The target is S-adenosylmethionine decarboxylase proenzyme from Chloroflexota.

Target sequence: MNQLEPLGILILKSLGTQILLDLENCNSDILDDIDLIKTILKEAASLSGATIIGETFHKFQPVGVTGVVSIAESHICIHTWPEYSYASVDIFSCGDDFNLETASQIIGERLESTDSFSRVIERGLRDGQSNEDSNK

Starting minibinder sequence: GLLRAYLDDPDSPEGREGREMALATLDDMQFMIDLMVAEAESGNPDPELMDFYIDIYERVVERYEALAN

This is the structural model for those sequences.
């Protein structure tokens, strides 16, 4: 199984990956609890292999929380809408030291979301393909 | 709305609530402005994160407009 495909496929590699995550049917009491939201984001970062270098959280009136956890050139950001049982999350990882999938899963589980949608965006795309032409 | 209650009678329970809500809404706006400015002044602003912040800010503005009628 050692034959390279001579298809000439151009493989792009990214300098960073971003997940835009919409979490529906969350627990509204958790969504409005700034201390618990802070704990959840920091746990998601740490268990996903990140070292937190900064954090900023704010409780909105009448309800809702915005939180940002900074991880060198990476981040996890959230805003909650308890009135809709909904949270919007933006997760960006520069490089590969931070597992975006693990962070997304932890946040969704801790907010008790039962329906989610995500979009993955690759940032800083570079040409990394090299071997597809050699055999033909 | 609640801001009108403050202007009519600042010492009423409704007037005091109106003042507190207006001040809290201004704090919410300032927090979002600070996040947007910090991102805009970073060496590599993230357009998706800016859109994220702008959406939140716009909803806070809508709340303030509702207070003022």
């Amino acid at each position: 199984m050692n034959q390279l495909e001579p298809l000439g496929i151009l493989i792009l590699k990214s300098l960073g990956t971003q997940i835009l995550l919409d979490l529906e049917n969350c627990n509204s009491d958790i969504l409005d609890d700034i201390d618990l939201i802070k704990t959840i984001l920091k746990e998601a970062a740490s268990l996903s292999g990140a070292t937190i270098i900064g954090e900023t959280f704010h409780k909105f009136q009448p309800v809702g929380v915005t939180g940002v956890v900074s991880i060198a050139e990476s981040h996890i950001c959230i805003h909650t809408w308890p009135e809709y049982s909904y949270a919007s999350v933006d997760i960006f990882s520069c490089g590969d030291d931070f597992n975006l999938e693990t962070a997304s899963q932890i946040i969704g589980e801790r907010l008790e979301s039962t329906d989610s949608f995500s979009r993955v965006i690759e940032r800083g795309l570079r040409d990394g393909q090299s071997n597809e032409d050699s055999n033909k | 709305g609640l801001l009108r209650a403050y202007l009519d009678d600042p010492d009423s329970p409704e007037g005091r609530e109106g003042r507190e809500m207006a001040l809290a809404t201004l704090d919410d706006m300032q927090f979002m402005i600070d996040l947007m400015v910090a991102e805009a002044e970073s060496g590599n602003p993230d357009p998706e994160l800016m859109d994220f912040y702008i959406d939140i800010y716009e909803r806070v503005v809508e709340r303030y407009e509702a207070l003022a009628n």

Nothing here was measured experimentally: all structures and binding effects are computational predictions.

## Step 1: F31L

Binder Phe31, in helix 2, lies against the target's Thr56, Phe57, His58, Phe60 and Thr66. Can leucine take its place?

Prediction: Binding is sharply reduced, with no reliable placement of the binder. Leucine probably cannot cover this patch as a flat ring does. The starting design remains the reference.

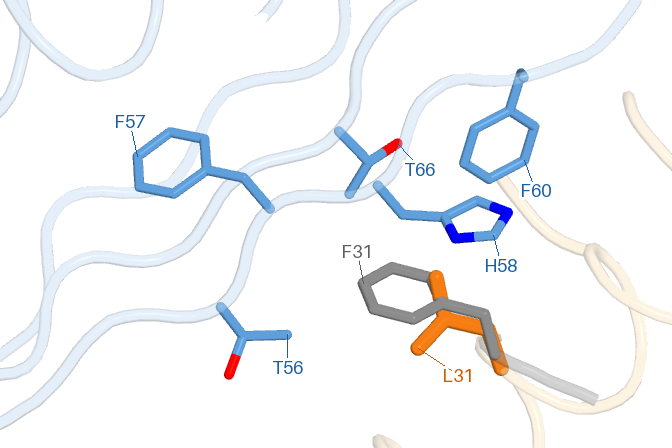
F31L near target Thr56, His58 and Phe60, with the old side chain gray, the new one orange and target residues blue. Dashes in these pictures mark polar contacts in a single prediction; some don't hold up in repeat predictions, and the text doesn't count them.

## Step 2: L35R and R59K

Leu35 in helix 2 touches target Val68, and Arg59 in helix 3 touches target Trp81. What do arginine and lysine do here?

Prediction: The modelled interface deteriorates, and neither change is kept. Lys59 still meets Trp81, but Arg35 moves to target Thr56, while binder Phe31 loses target Phe57 and Thr66. A charge may suit this largely nonpolar patch poorly.

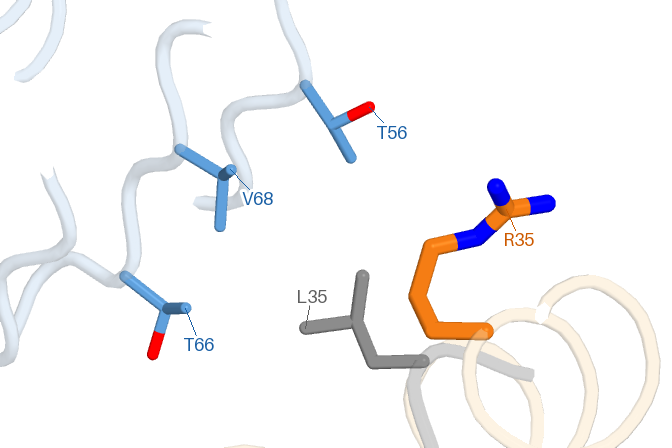
L35R with target Thr56, Thr66 and Val68.

## Step 3: D27T and L49Y

Asp27 in helix 2 grazes target His58, while Leu49 in helix 3 rests on target His75 and Cys77. How do threonine and tyrosine fare?

Prediction: Binding falls steeply and the binder's position becomes uncertain, so both are dropped. Tyrosine may be too bulky against the target's strands, though D27T could contribute.

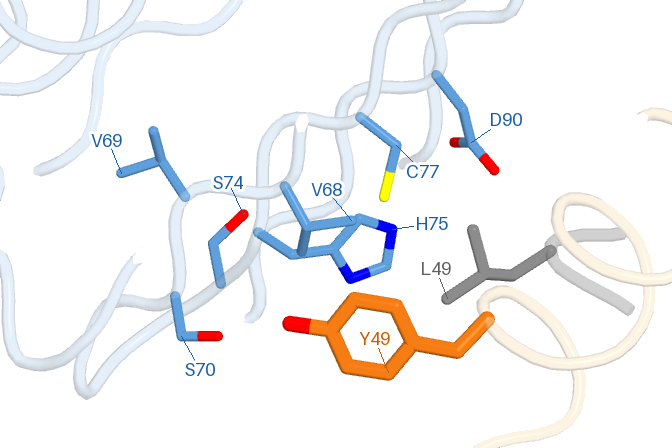
L49Y with target Val68, His75 and Cys77.

## Step 4: E48D and I56F

In helix 3, Glu48 contacts target Gln18, and Ile56 contacts target Phe60 and His79. What follows from a shorter acid and a larger hydrophobe?

Prediction: The pair is computed to be highly unfavorable and is discarded. Without a dependable model of the complex, crowding by Phe56 is only one possibility.

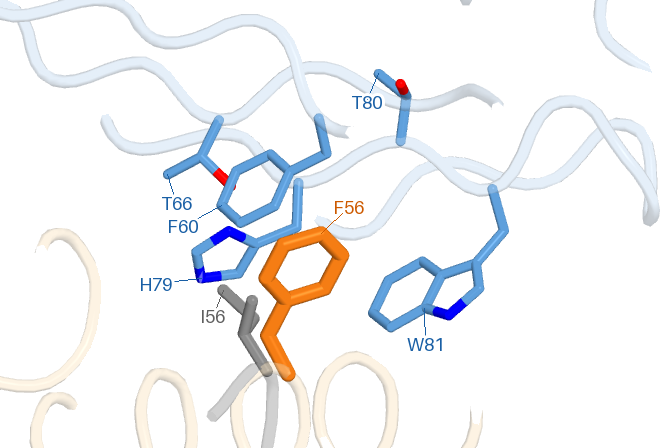
I56F with target Phe60, His79 and Trp81.

## Step 5: E48Y

What if Glu48, beside target Gln18, becomes tyrosine?

Prediction: Binding is improved, and this becomes the reference. Tyr48 keeps Gln18 and also reaches target Leu20, Ile121 and Arg123. Its ring likely covers nonpolar surface that glutamate left unused.

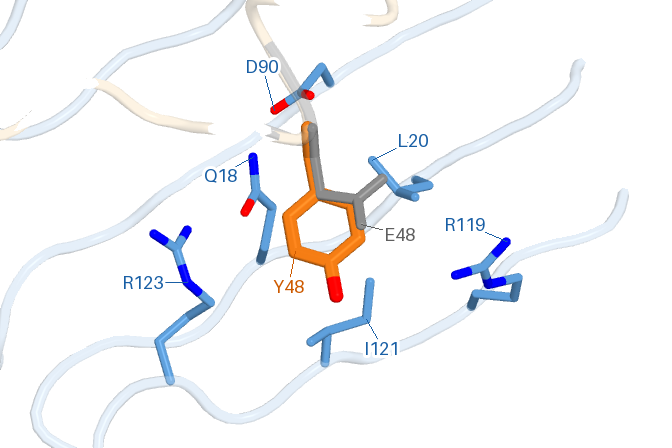
E48Y with target Gln18, Leu20, Ile121 and Arg123.

## Step 6: A24G

Ala24 in helix 2 sits against Gln61 in a target loop. Does removing its methyl group matter?

Prediction: The modelled interface improves, so Gly24 joins the reference. It only skims Gln61, but binder Met21 now meets target Pro62. Glycine usually destabilizes helices, yet here it may let the loop settle closer.

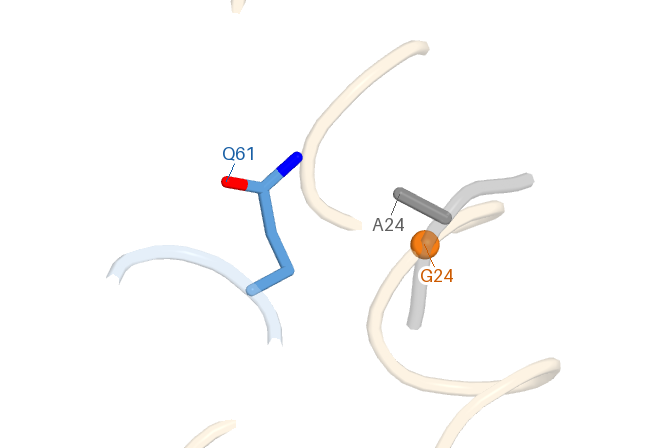
A24G with target Gln61.

## Step 7: E20S and I56F

Glu20 in helix 2 brushes target Gln61, and Ile56 lies on target Phe60 and His79. What happens with serine and phenylalanine?

Prediction: This is a much poorer predicted binder and is set aside. Ser20 still brushes Gln61, and Phe56 adds target Trp81, so the contacts do not explain the loss. Its recurrence from step 4 casts suspicion on Phe56, which is never tested alone.

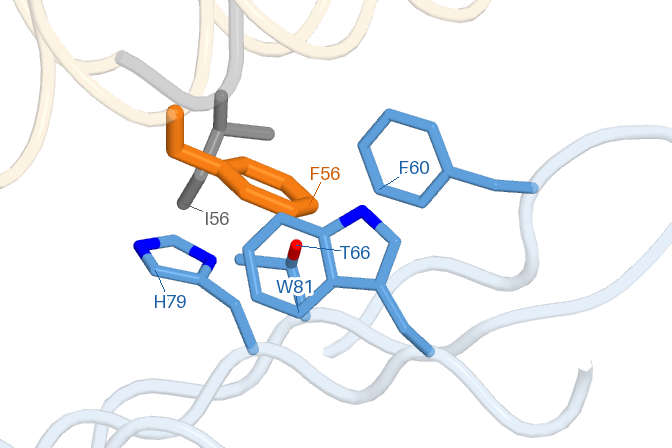
I56F with target Phe60, Thr66, His79 and Trp81.

## Step 8: D46S and Y48A

Binder loop residue Asp46 hydrogen-bonds to target Gln18 and forms a salt bridge with Arg123, though close to the like-charged Asp90. Tyr48 covers target Gln18, Leu20, Ile121 and Arg123. Will smaller side chains serve?

Prediction: The changes greatly diminish binding and are not retained. Ser46 and Ala48 make only glancing contact. Losing the polar links and the ring together probably loosens this end of the interface.

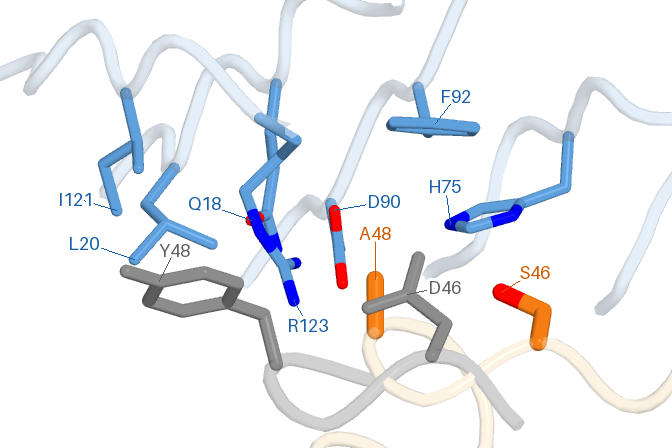
Y48A and D46S with target Gln18, Leu20, Ile121 and Arg123.

## Step 9: M21H and D28I

In helix 2, Met21 touches target Gln61 and Pro62. Asp28 lies against target Phe60 and hydrogen-bonds to His58 and the Gln61 backbone. How do histidine and isoleucine compare?

Prediction: Binding is strongly reduced, and the reference stands. The binder shifts, His21 finds no lasting contact, and Ile28 retains only Phe60. Isoleucine's side chain cannot hydrogen-bond, which plausibly removes an anchor, although M21H may also matter.

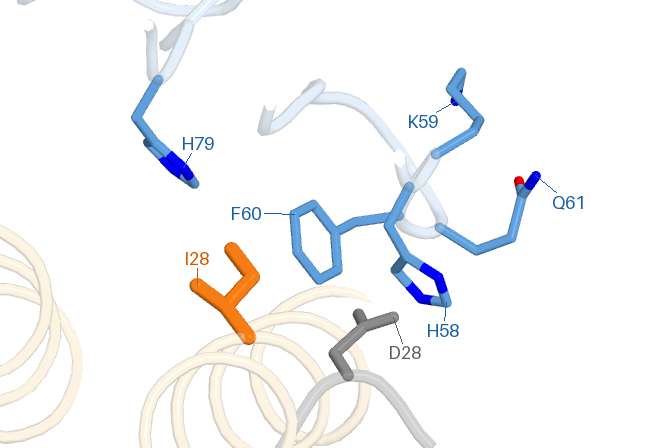
D28I with target His58, Phe60 and Gln61.

## Step 10: T25L and F52S

Thr25 in helix 2 grazes target Gln61. Phe52 in helix 3 spreads over target Cys77, Ile78, Ser88, Val89 and Asp90. What comes of enlarging one and shrinking the other?

Prediction: The pair is computed to be favorable, giving a new reference. Leu25 rests against Gln61, and Ser52 hydrogen-bonds to target His79. Binder Tyr53, Ile56 and Arg59 gain target His79, Trp81 and the Thr80 backbone, respectively, while binder Met21 loses target Pro62. Helix 3 may seat better without the ring, but neither change can be credited alone.

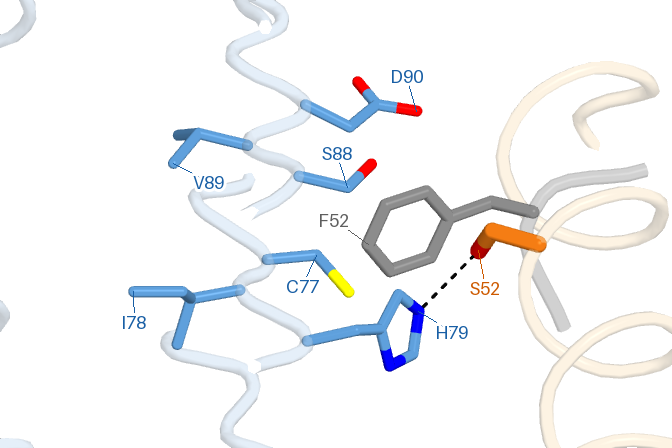
F52S with target Cys77, His79 and Asp90.

## Step 11: F31K

Phe31 now contacts target Thr56, His58, Phe60 and Thr66. Does lysine fit?

Prediction: Binding drops heavily, with no trustworthy arrangement of the complex, and Phe31 stays. Like leucine, lysine lacks the ring, and it may also bury a charge.

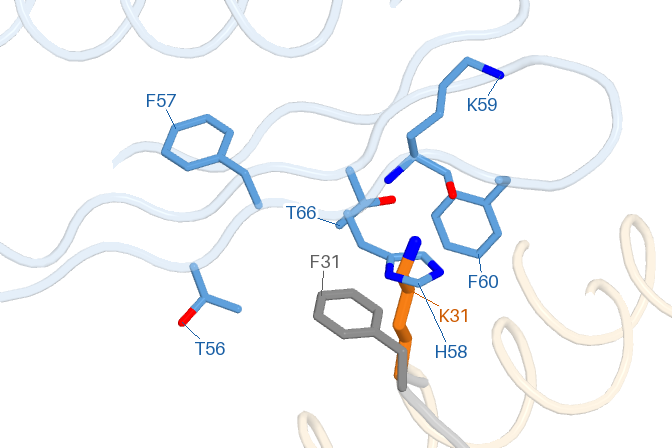
F31K overlaid on the reference pose, with target Thr56, His58 and Phe60.

## Step 12: Y6W and I56V

Tyr6 in helix 1 has no persistent target contact, while Ile56 touches target Phe60, His79 and Trp81. What do tryptophan and valine bring?

Prediction: Binding is essentially unchanged, as is the reference. Trp6 makes no lasting contact either, and Val56 keeps isoleucine's partners, though binder Ser52 fits less closely against His79.

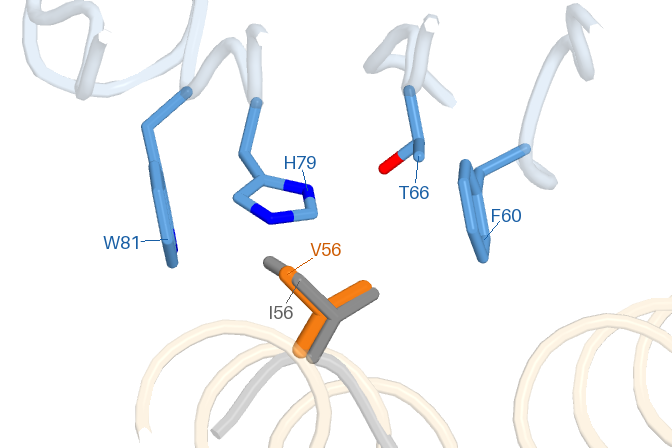
I56V with target Phe60, His79 and Trp81.

## Step 13: I56V

What does valine alone do in place of Ile56, against target Phe60, His79 and Trp81?

Prediction: The modelled interface is about as good, and Ile56 stays. The contacts repeat those of step 12, suggesting that either compact, branched side chain fills this site adequately.

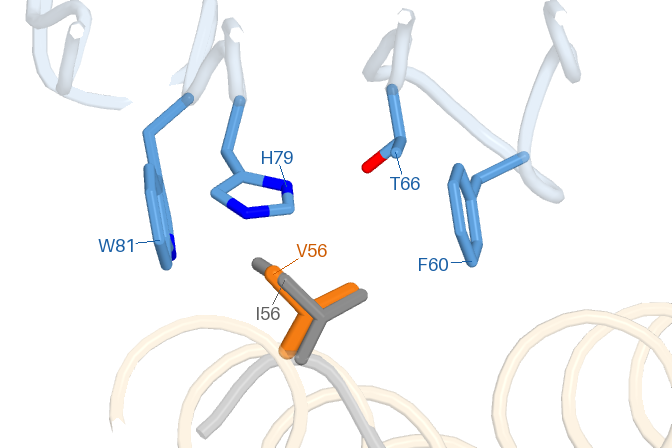
I56V with target Phe60, Thr66, His79 and Trp81.

## Step 14: L25T and P47D

Leu25 touches target Gln61, and Pro47 in helix 3 skims target Arg123. What if threonine returns and proline becomes aspartate?

Prediction: The result is a far poorer predicted binder, with no well-defined position, and is not kept. Earlier references tolerated Thr25, so losing proline's rigidity may matter, but the effects cannot be separated.

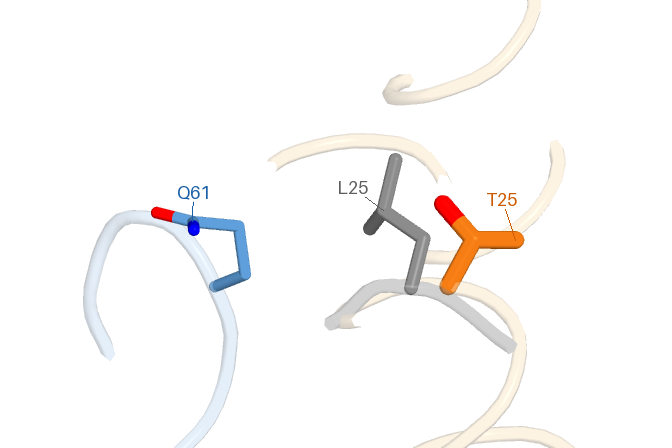
L25T overlaid on the reference pose, with target Gln61.

## Step 15: Y48F and L49G

Tyr48 contacts target Gln18, Leu20, Ile121 and Arg123, and Leu49 contacts target His75 and Cys77. Can phenylalanine and glycine substitute?

Prediction: The modelled interface deteriorates badly, leaving the docking uncertain, and both are dropped. Phenylalanine preserves the ring, so glycine is the likelier cause, removing a hydrophobic side chain and loosening the helix. A role for tyrosine's hydroxyl remains possible.

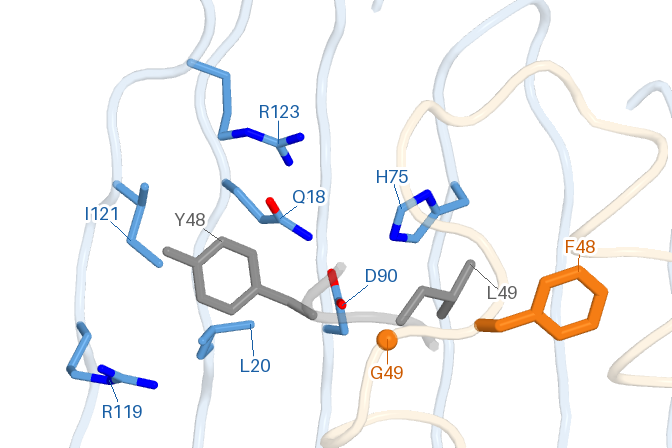
Y48F and L49G overlaid on the reference pose, with target Leu20, His75 and Arg123.

## Step 16: L23E

Leu23 in helix 2 makes no sustained contact with the target. Does a negative charge there matter?

Prediction: Binding is about the same, and Leu23 is retained. Glu23 also stays clear of the target, which probably explains the tolerance.

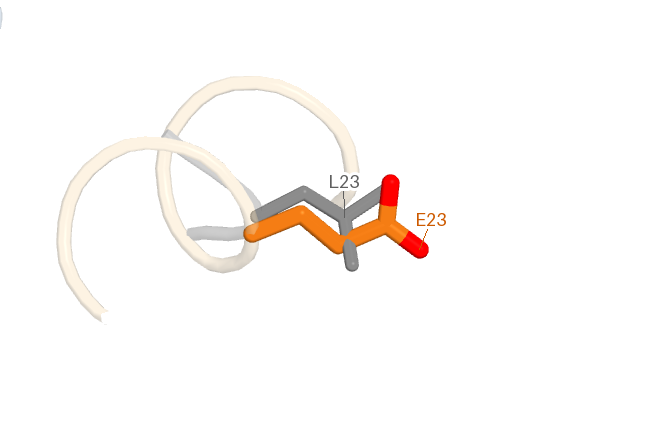
L23E, with no target residue near enough to draw.

## Step 17: I56P

Ile56 meets target Phe60, His79 and Trp81 from the middle of helix 3. How does proline behave here?

Prediction: It is computed to be very unfavorable, with no credible binding position, so Ile56 remains. Proline cannot donate a backbone hydrogen bond and probably distorts the helix.

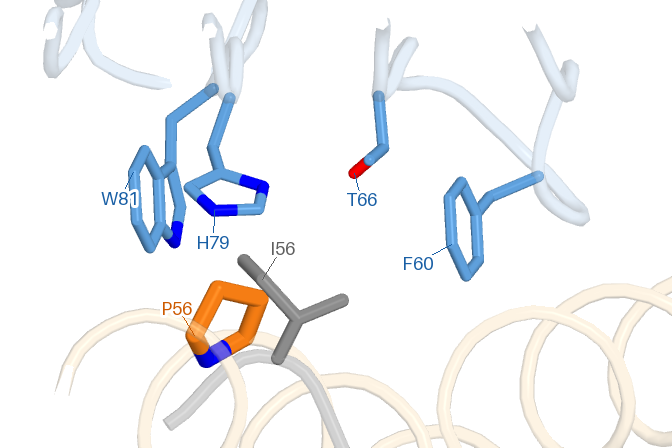
I56P overlaid on the reference pose, with target Phe60, His79 and Trp81.

## What the predictions favor

The best design, from step 10, carries A24G, T25L, E48Y and F52S. It is a far better predicted binder than the start, with a confidently modelled interface.

Final sequence: GLLRAYLDDPDSPEGREGREMALGLLDDMQFMIDLMVAEAESGNPDPYLMDSYIDIYERVVERYEALAN

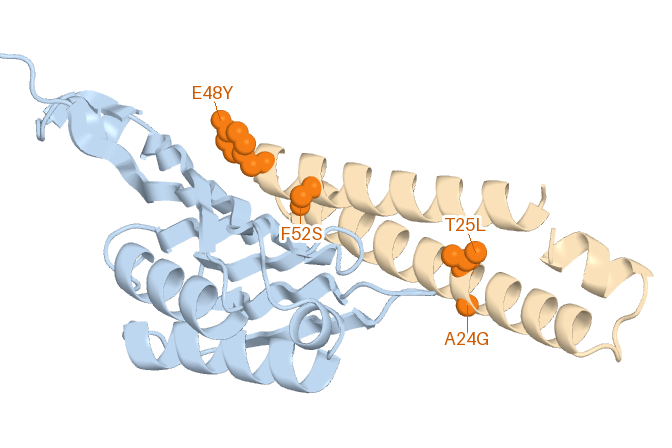
The final complex, with the target pale blue, the binder pale orange and the changed side chains as orange spheres.

On binder helix 2, the predictions favor aromatic Phe31 beside target Phe60, and Asp28 hydrogen-bonding to target His58 and the Gln61 backbone. Near Gln61, they favor tiny Gly24, with Leu25 alongside.

On helix 3, they favor Tyr48 over target Leu20, Ile121 and Arg123, supported by the salt bridge from binder loop residue Asp46. Leu49 suits target His75 and Cys77, and isoleucine or valine at 56 suits target Phe60, His79 and Trp81. Small, polar Ser52 meets target His79, though its benefit is seen only together with Leu25. Binder Arg63, never varied, hydrogen-bonds to the target's Gln61 and Val63 backbone and pairs with its Glu83.

The predictions argue against leucine or lysine at binder position 31 and proline at 56. Paired changes also suggest, less firmly, avoiding phenylalanine at 56, tyrosine or glycine at 49, arginine at 35, isoleucine at 28, aspartate at 47, and trimming the side chains at 46 and 48.